The target is YtrA, a helix-turn-helix transcriptional repressor from Bacteroidales, and the sequence used here may be just one domain of it. The binder is a nanobody that sits on a mostly helical site, where exposed leucines lie among charged and polar side chains. None of these binders has been made or tested, so structures and outcomes alike are predictions.

Target: MNFKDGLPIYIQIAERLSDEILAGHYVADMRVPGIREYAALLEVNVNTAVKAFDQLASCGILYNKRGLGYFVANEAKTLILETRRKNFFENDVPEFFKQIRLLAITPEELEKIFDQYLP

Starting nanobody: QVQLQESGGGLVQPGGSLRLSCAASGSVFNIVVMGWYRQTPGNQRELVATISYSGITDYADSLKGRFTISRENAENTVYLQMNSLKPEDTAIYYCKYFIRQRNGRIEGYWGQGTQVTVSS

The two are predicted to dock like this:
């Protein structure tokens, strides 16, 4: 797995697993790969994968059954999407509109871009 | 302390309707997701529906179309409208709230449950 600079690797691992859940590869109450197995698959340090799984569990996306591993929570899709919306509106949108102002991009230009990318 | 109060359960005839509500009070700062679950004797609790604070919904496939989840954020209340009720909908219905704590951790809180009985 190729990782982006400027974002912690464990966050990127957590986001990848979240994307796989949103895509339906792992459904509610399904077991996800174990931490060591997933670390090997992505060619990352096991401790980094532990941190990623801890993040997902602390957000309620995964739950642990002792001796059996990690499983997808029933609420996982809703939790993932709500958390991403909050981050988008709190962080990405302000930065986007900062650039819009600096580049003097007009509402009309934005409407054309919207029509082009969001059918 | 977070306290959840379900209401709206009871006895109803097949084909009837009920509206469940669940109000949260106490230390309710950052609600992320609310949900309804149900449980029959001898079985695990099963998901009925979830709704996020912003209104994103998800339903159990078998219940889609008959049940509608909604929320009132100003009242910290989640609702479940149940229409066209069948005897197999008889269960204890539980609400659950997912709340982001100040340390960033999301914690789940269960209500006590309300009985729904569908019979002639």
């Amino acid at each position: 797995m190729n990782f982006k600079d400027g974002l912690p690797i464990y966050i990127q691992i957590a986001e990848r697993l979240s994307d796989e859940i949103l895509a339906g590869h792992y459904v509610a109450d399904m077991r996800v790969p174990g931490i060591r197995e997933y670390a090997a698959l992505l060619e990352v340090n096991v401790n980094t994968a532990v941190k990623a799984f801890d993040q997902l569990a602390s957000c309620g996306i995964l739950y642990n059954k002792r001796g059996l591993g990690y499983f997808v929570a029933n609420e996982a899709k809703t939790l993932i999407l709500e958390t991403r919306r909050k981050n988008f509106f709190e962080n990405d949108v302000p930065e986007f509109f900062k650039q819009i102002r600096l580049l003097a991009i007009t509402p009309e230009e934005l409407e054309k871009i919207f029509d082009q990318y969001l059918p | 302390q977070v306290q959840l109060q379900e209401s709206g359960g009871g006895l109803v005839q097949p084909g009837g309707s009920l509206r469940l509500s669940c109000a949260a009070s106490g230390s309710v700062f950052n609600i992320v997701v609310m949900g309804w679950y149900r449980q029959t004797p001898g079985n695990q609790r099963e998901l009925v529906a979830t709704i996020s604070y912003s209104g994103i919904t998800d339903y159990a496939d078998s219940l889609k179309g008959r049940f509608t989840i909604s929320r009132e954020n100003a009242e910290n209340t989640v609702y479940l409208q149940m229409n066209s009720l069948k005897p197999e909908d008889t269960a204890i219905y539980y609400c659950k709230y997912f709340i982001r704590q100040r340390n960033g951790r999301i914690e789940g809180y269960w209500g006590q449950g309300t009985q729904v009985t569908v019979s002639s």

Numbering runs sequentially along each chain, without an antibody scheme. The site takes in target Ser58 to Gly60 and the stretch from Asn74 to Lys86. Each variant is built on, and compared with, the best design so far: the incumbent. Edited residues always belong to the binder.

We begin with Thr50Tyr in CDR2, where threonine packs against target Thr78 and hydrogen bonds to it. The edit is predicted to impair binding severely. No reliable pose emerges, perhaps because the large ring does not fit against the helix.

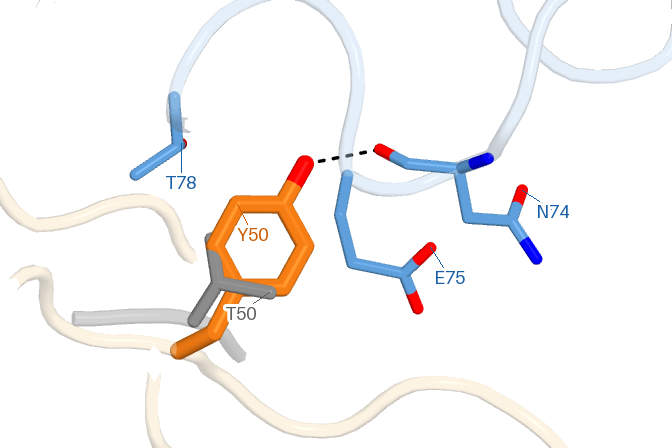
Thr50Tyr near target Asn74, Glu75 and Thr78, with the old side chain gray, the new one orange and target residues blue. Throughout, dashed lines are the polar contacts of just the one model drawn; the discussion ignores those that don't recur across predictions.

Val32Glu puts an acid in CDR1, where valine rests on target Glu82. Predicted binding improves, and this variant becomes the incumbent. Glu32 forms a salt bridge with target Lys86, which probably outweighs both the nearby negative charge of Glu82 and some lost packing by binder Tyr37 and Ile106.

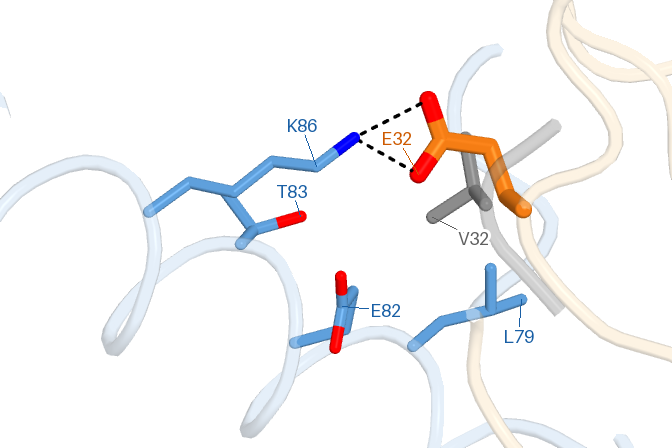
Val32Glu beside target Leu79, Glu82, Thr83 and Lys86.

Glu32Arg reverses the charge on the residue that pairs with Lys86 and neighbors Glu82. This is predicted to impair binding badly, leaving no trustworthy pose. Arginine might seem a natural partner for Glu82, but its long, positive side chain may be repelled by Lys86.

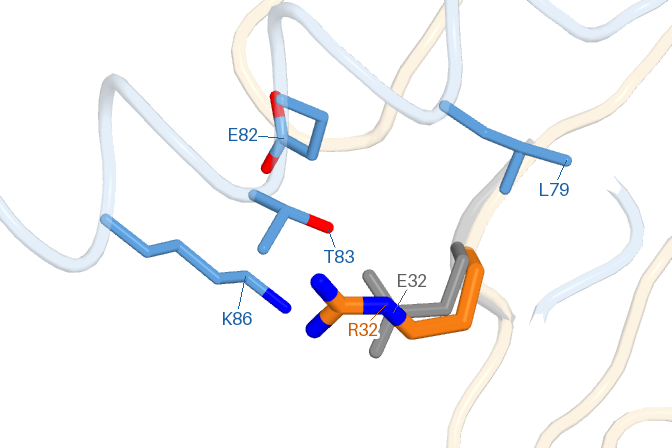
Glu32Arg overlaid on the incumbent's pose, near target Glu82 and Lys86.

In CDR3, Arg105Gln replaces a side chain lying against target Ser58. Predicted binding is essentially unchanged, so the incumbent stays. Glutamine only grazes Ser58, suggesting that the contact is worth little.

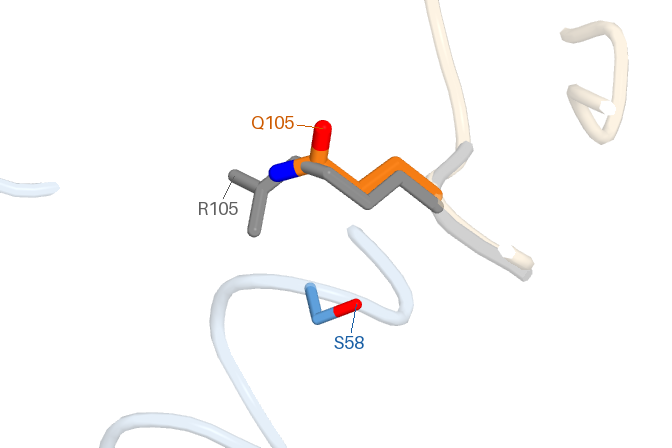
Arg105Gln beside target Ser58.

Phe98Leu swaps a CDR3 ring, currently packed on target Glu75, for a smaller hydrophobic group. It is predicted to improve binding and is carried forward alongside Glu32. Leucine reaches both Glu75 and Leu79, while binder Lys96 gains a salt bridge to Glu75. The smaller residue may fit more snugly and leave room for that charge pair.

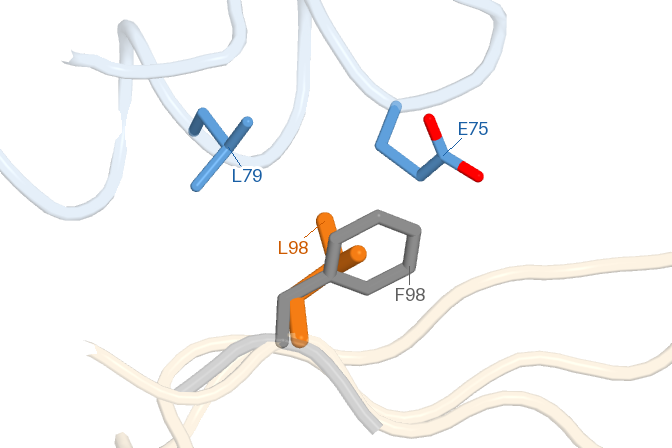
Phe98Leu with target Glu75 and Leu79.

The next variant combines Val33Gln, Ser54Phe and Gly104Asn. Val33 packs on target Thr78 and Leu79, Ser54 hydrogen bonds to Glu82 through backbone and side chain, and Gly104 brushes Ser58. Together, the edits are predicted to impair binding greatly. The pose becomes uncertain. Losing either the valine's packing or the serine's hydroxyl could be responsible, but the effects cannot be separated.

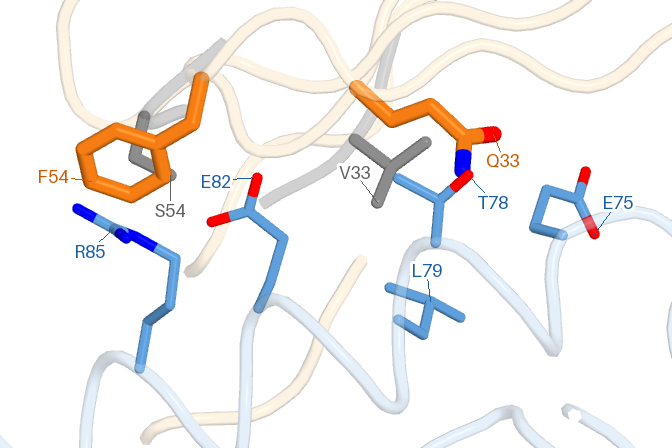
Ser54Phe and Val33Gln near target Thr78, Leu79, Glu82 and Arg85.

Ile106Val shortens a CDR3 residue that packs on target Cys59 and makes a backbone-to-backbone hydrogen bond with Ser58. The prediction hardly moves, and the edit is set aside. Valine keeps both contacts, so the extra carbon appears dispensable.

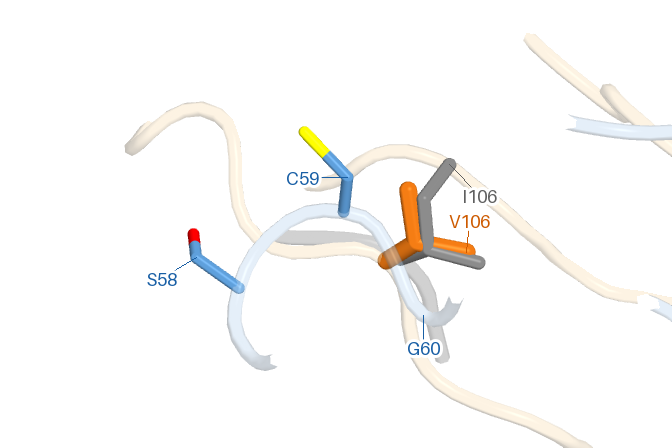
Ile106Val beside target Ser58, Cys59 and Gly60.

Tyr53Trp, Ile56Leu and Ile106Asn come as a set. Tyr53 skims target Glu82, Ile56 packs on Leu81, and Ile106 holds Ser58 and Cys59. This variant is predicted to impair binding. Yet the old contacts persist, Leu56 also reaches Arg85, and Asn106 adds a hydrogen bond to the Cys59 backbone. The contacts do not explain the decline, and no single edit can be blamed.

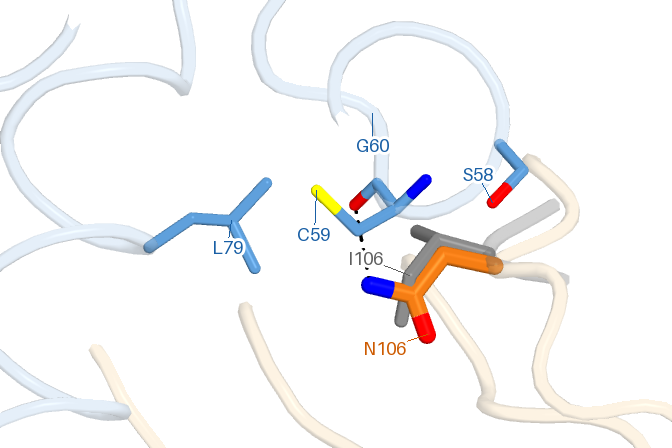
Ile106Asn with target Ser58, Cys59, Gly60 and Leu79.

Glu32Gln, Val33Asn and Gly104Ala alter the partner of target Lys86, the valine on Thr78 and Leu79, and the glycine near Ser58. Predicted binding falls sharply, and no dependable pose remains. Giving up a salt bridge while making a hydrophobic contact polar is a plausible combined cause.

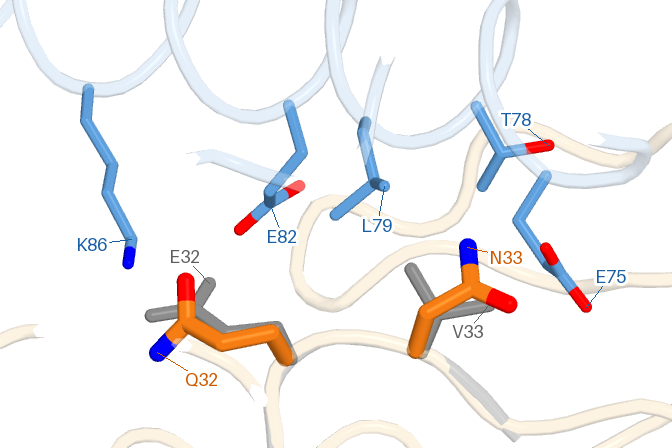
Val33Asn and Glu32Gln overlaid on the incumbent's pose, near target Thr78, Leu79, Glu82 and Lys86.

Another variant carries Ser52Pro, Lys96Arg and Gly104Arg. Ser52 in CDR2 packs against target Glu82 and hydrogen bonds to it, Lys96 pairs with Glu75, and Gly104 lies at the edge of Ser58. The set is predicted to impair binding heavily, with no convincing placement on the target. Proline cannot donate the serine's hydrogen bond, though either arginine could also be disruptive.

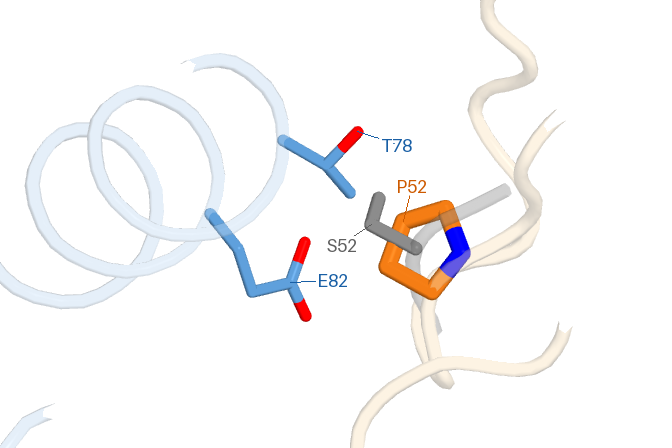
Ser52Pro near target Thr78 and Glu82.

Thr50Leu trades the threonine that hydrogen bonds to target Thr78 for a purely hydrophobic residue. On this incumbent, it is predicted to impair binding severely. No reliable pose is found, which suggests that, in these surroundings, leucine does not make up for the threonine's contacts.

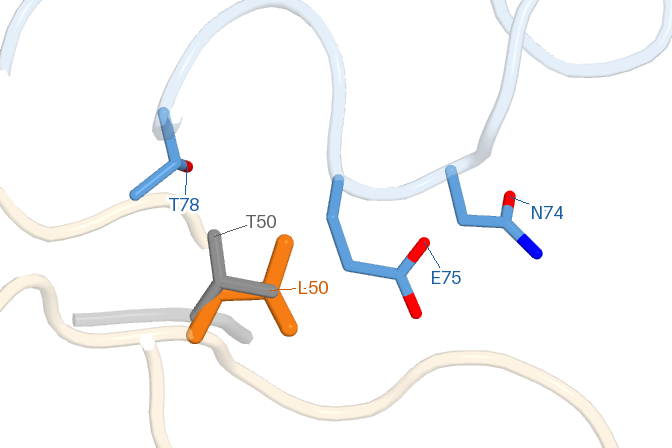
Thr50Leu near target Asn74, Glu75 and Thr78.

Ser52Phe, Lys96Met and Arg105Gly change a hydrogen bond donor to target Glu82, the salt bridge partner of Glu75, and a residue now only grazing Ser58. A steep drop in predicted binding follows, and the pose is unresolved. Removing polar partners from both glutamates at once may be too costly.

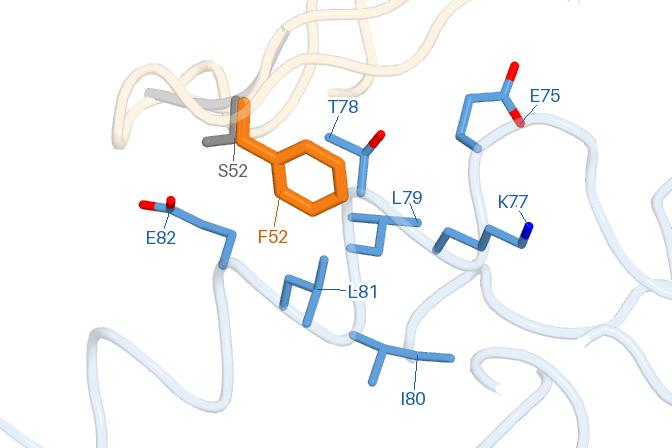
Ser52Phe overlaid on the incumbent's pose, near target Thr78, Leu81 and Glu82.

Ser54Lys offers target Glu82 a positive charge in place of the serine that hydrogen bonds to it. The edit is predicted to impair binding greatly. Lysine merely packs against Glu82, with neither hydrogen bonds nor a salt bridge. Binder Thr50 and Leu98 lose packing on Thr78 and Leu79, despite new contacts elsewhere, including a salt bridge from binder Arg105 to target Asp54. Serine's short reach probably helps seat the loop, and target Arg85 may also repel the lysine.

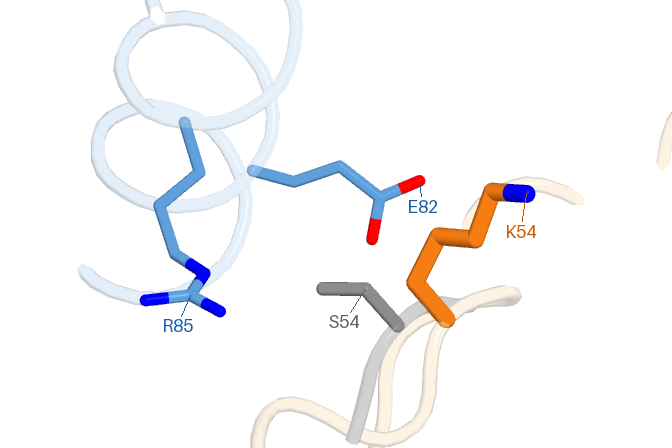
Ser54Lys with target Glu82 and Arg85.

Arg100Met changes a CDR3 residue with no steady target contact in the incumbent. Predicted binding stays about level, and arginine is retained. Methionine finds no lasting partner either, which likely explains the indifference.

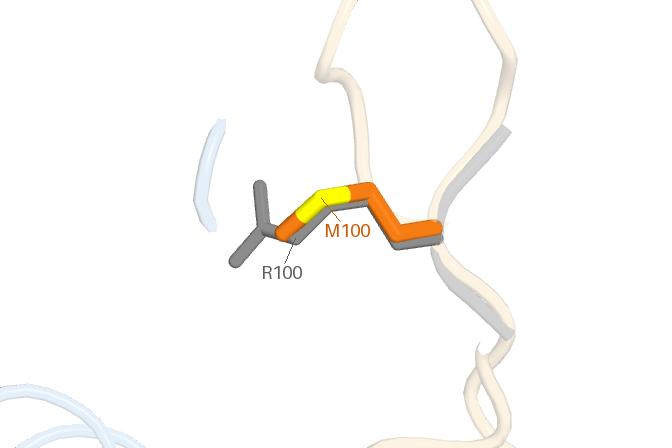
Arg100Met, with no target residue close enough to be drawn.

Thr50Gln, Ser52Tyr and Leu98Lys replace the residues on target Thr78, on Glu82, and on Glu75 and Leu79, respectively. The trio is predicted to impair binding drastically and yields no credible pose. Crowding in CDR2 and a charge against Leu79 are both possible reasons.

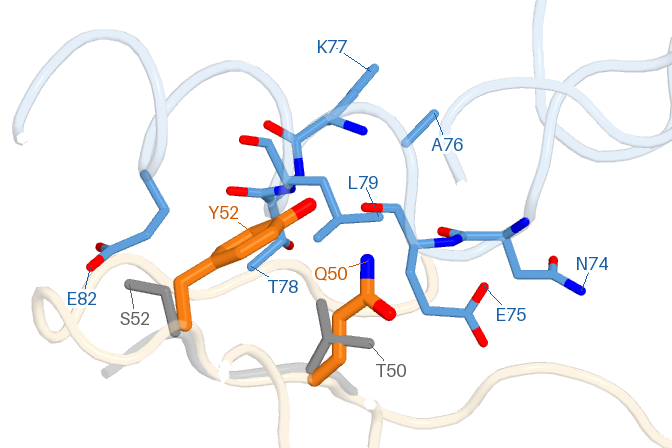
Ser52Tyr and Thr50Gln overlaid on the incumbent's pose, near target Glu75, Thr78 and Glu82.

Glu32Val, Thr50Leu and Ile106Val together change the residue paired with target Lys86, the one bonded to Thr78, and the one on Ser58 and Cys59. The combination is predicted to improve binding, and it becomes the incumbent. Val32 now packs on Leu79 and Leu50 on Glu75. Val106 keeps the old contacts, and binder Arg100 gains a hydrogen bond to target Thr83.

This is surprising, because Thr50Leu alone was strongly unfavorable, Ile106Val alone was neutral, and Glu32Val undoes an earlier gain. Perhaps releasing the Lys86 salt bridge lets the nanobody settle in a way that accommodates leucine, but no edit can take the credit individually.

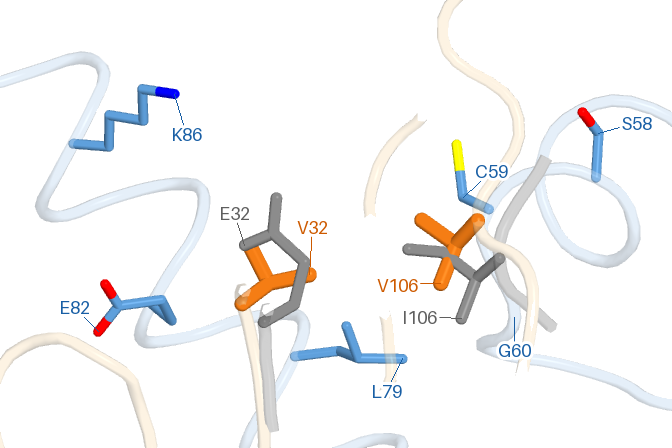
Ile106Val and Glu32Val with target Ser58, Cys59, Leu79, Glu82 and Lys86.

That variant is the best overall, with a confidently modelled interface and far better predicted binding than the start. Its net edits are Thr50Leu, Phe98Leu and Ile106Val.

Final nanobody: QVQLQESGGGLVQPGGSLRLSCAASGSVFNIVVMGWYRQTPGNQRELVALISYSGITDYADSLKGRFTISRENAENTVYLQMNSLKPEDTAIYYCKYLIRQRNGRVEGYWGQGTQVTVSS

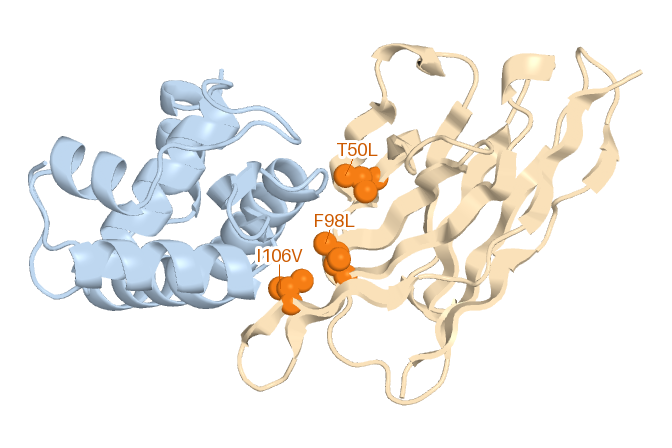
The final complex, with the target pale blue, the binder pale orange and side chains that differ from the start as orange spheres.

So what does YtrA want? The predictions favor modest hydrophobic side chains around target Leu79, supplied by binder Val32, Val33 and Leu98, with Ile56 covering Leu81. They favor small hydrogen bond donors facing Glu82, namely Ser52 and Ser54, the latter also reaching Arg85. Target Glu75 is served by a salt bridge from Lys96, a hydrogen bond from framework Tyr37, and packing from Leu50 and Leu98. At binder position 106, valine or isoleucine suits Cys59 while the backbone bonds to Ser58.

Binder positions 32 and 50 are best judged together: glutamate is favored with Thr50, whereas Leu50 is favored only in the company of Val32 and Val106. Positions 100 and 105 appear more forgiving, at least before Arg100 finds target Thr83. The predictions argue against arginine at 32, tyrosine at 50 and lysine at 54. They also caution against replacing Val33 with a polar residue or Ser52 with a ring, though that evidence comes only from combined edits.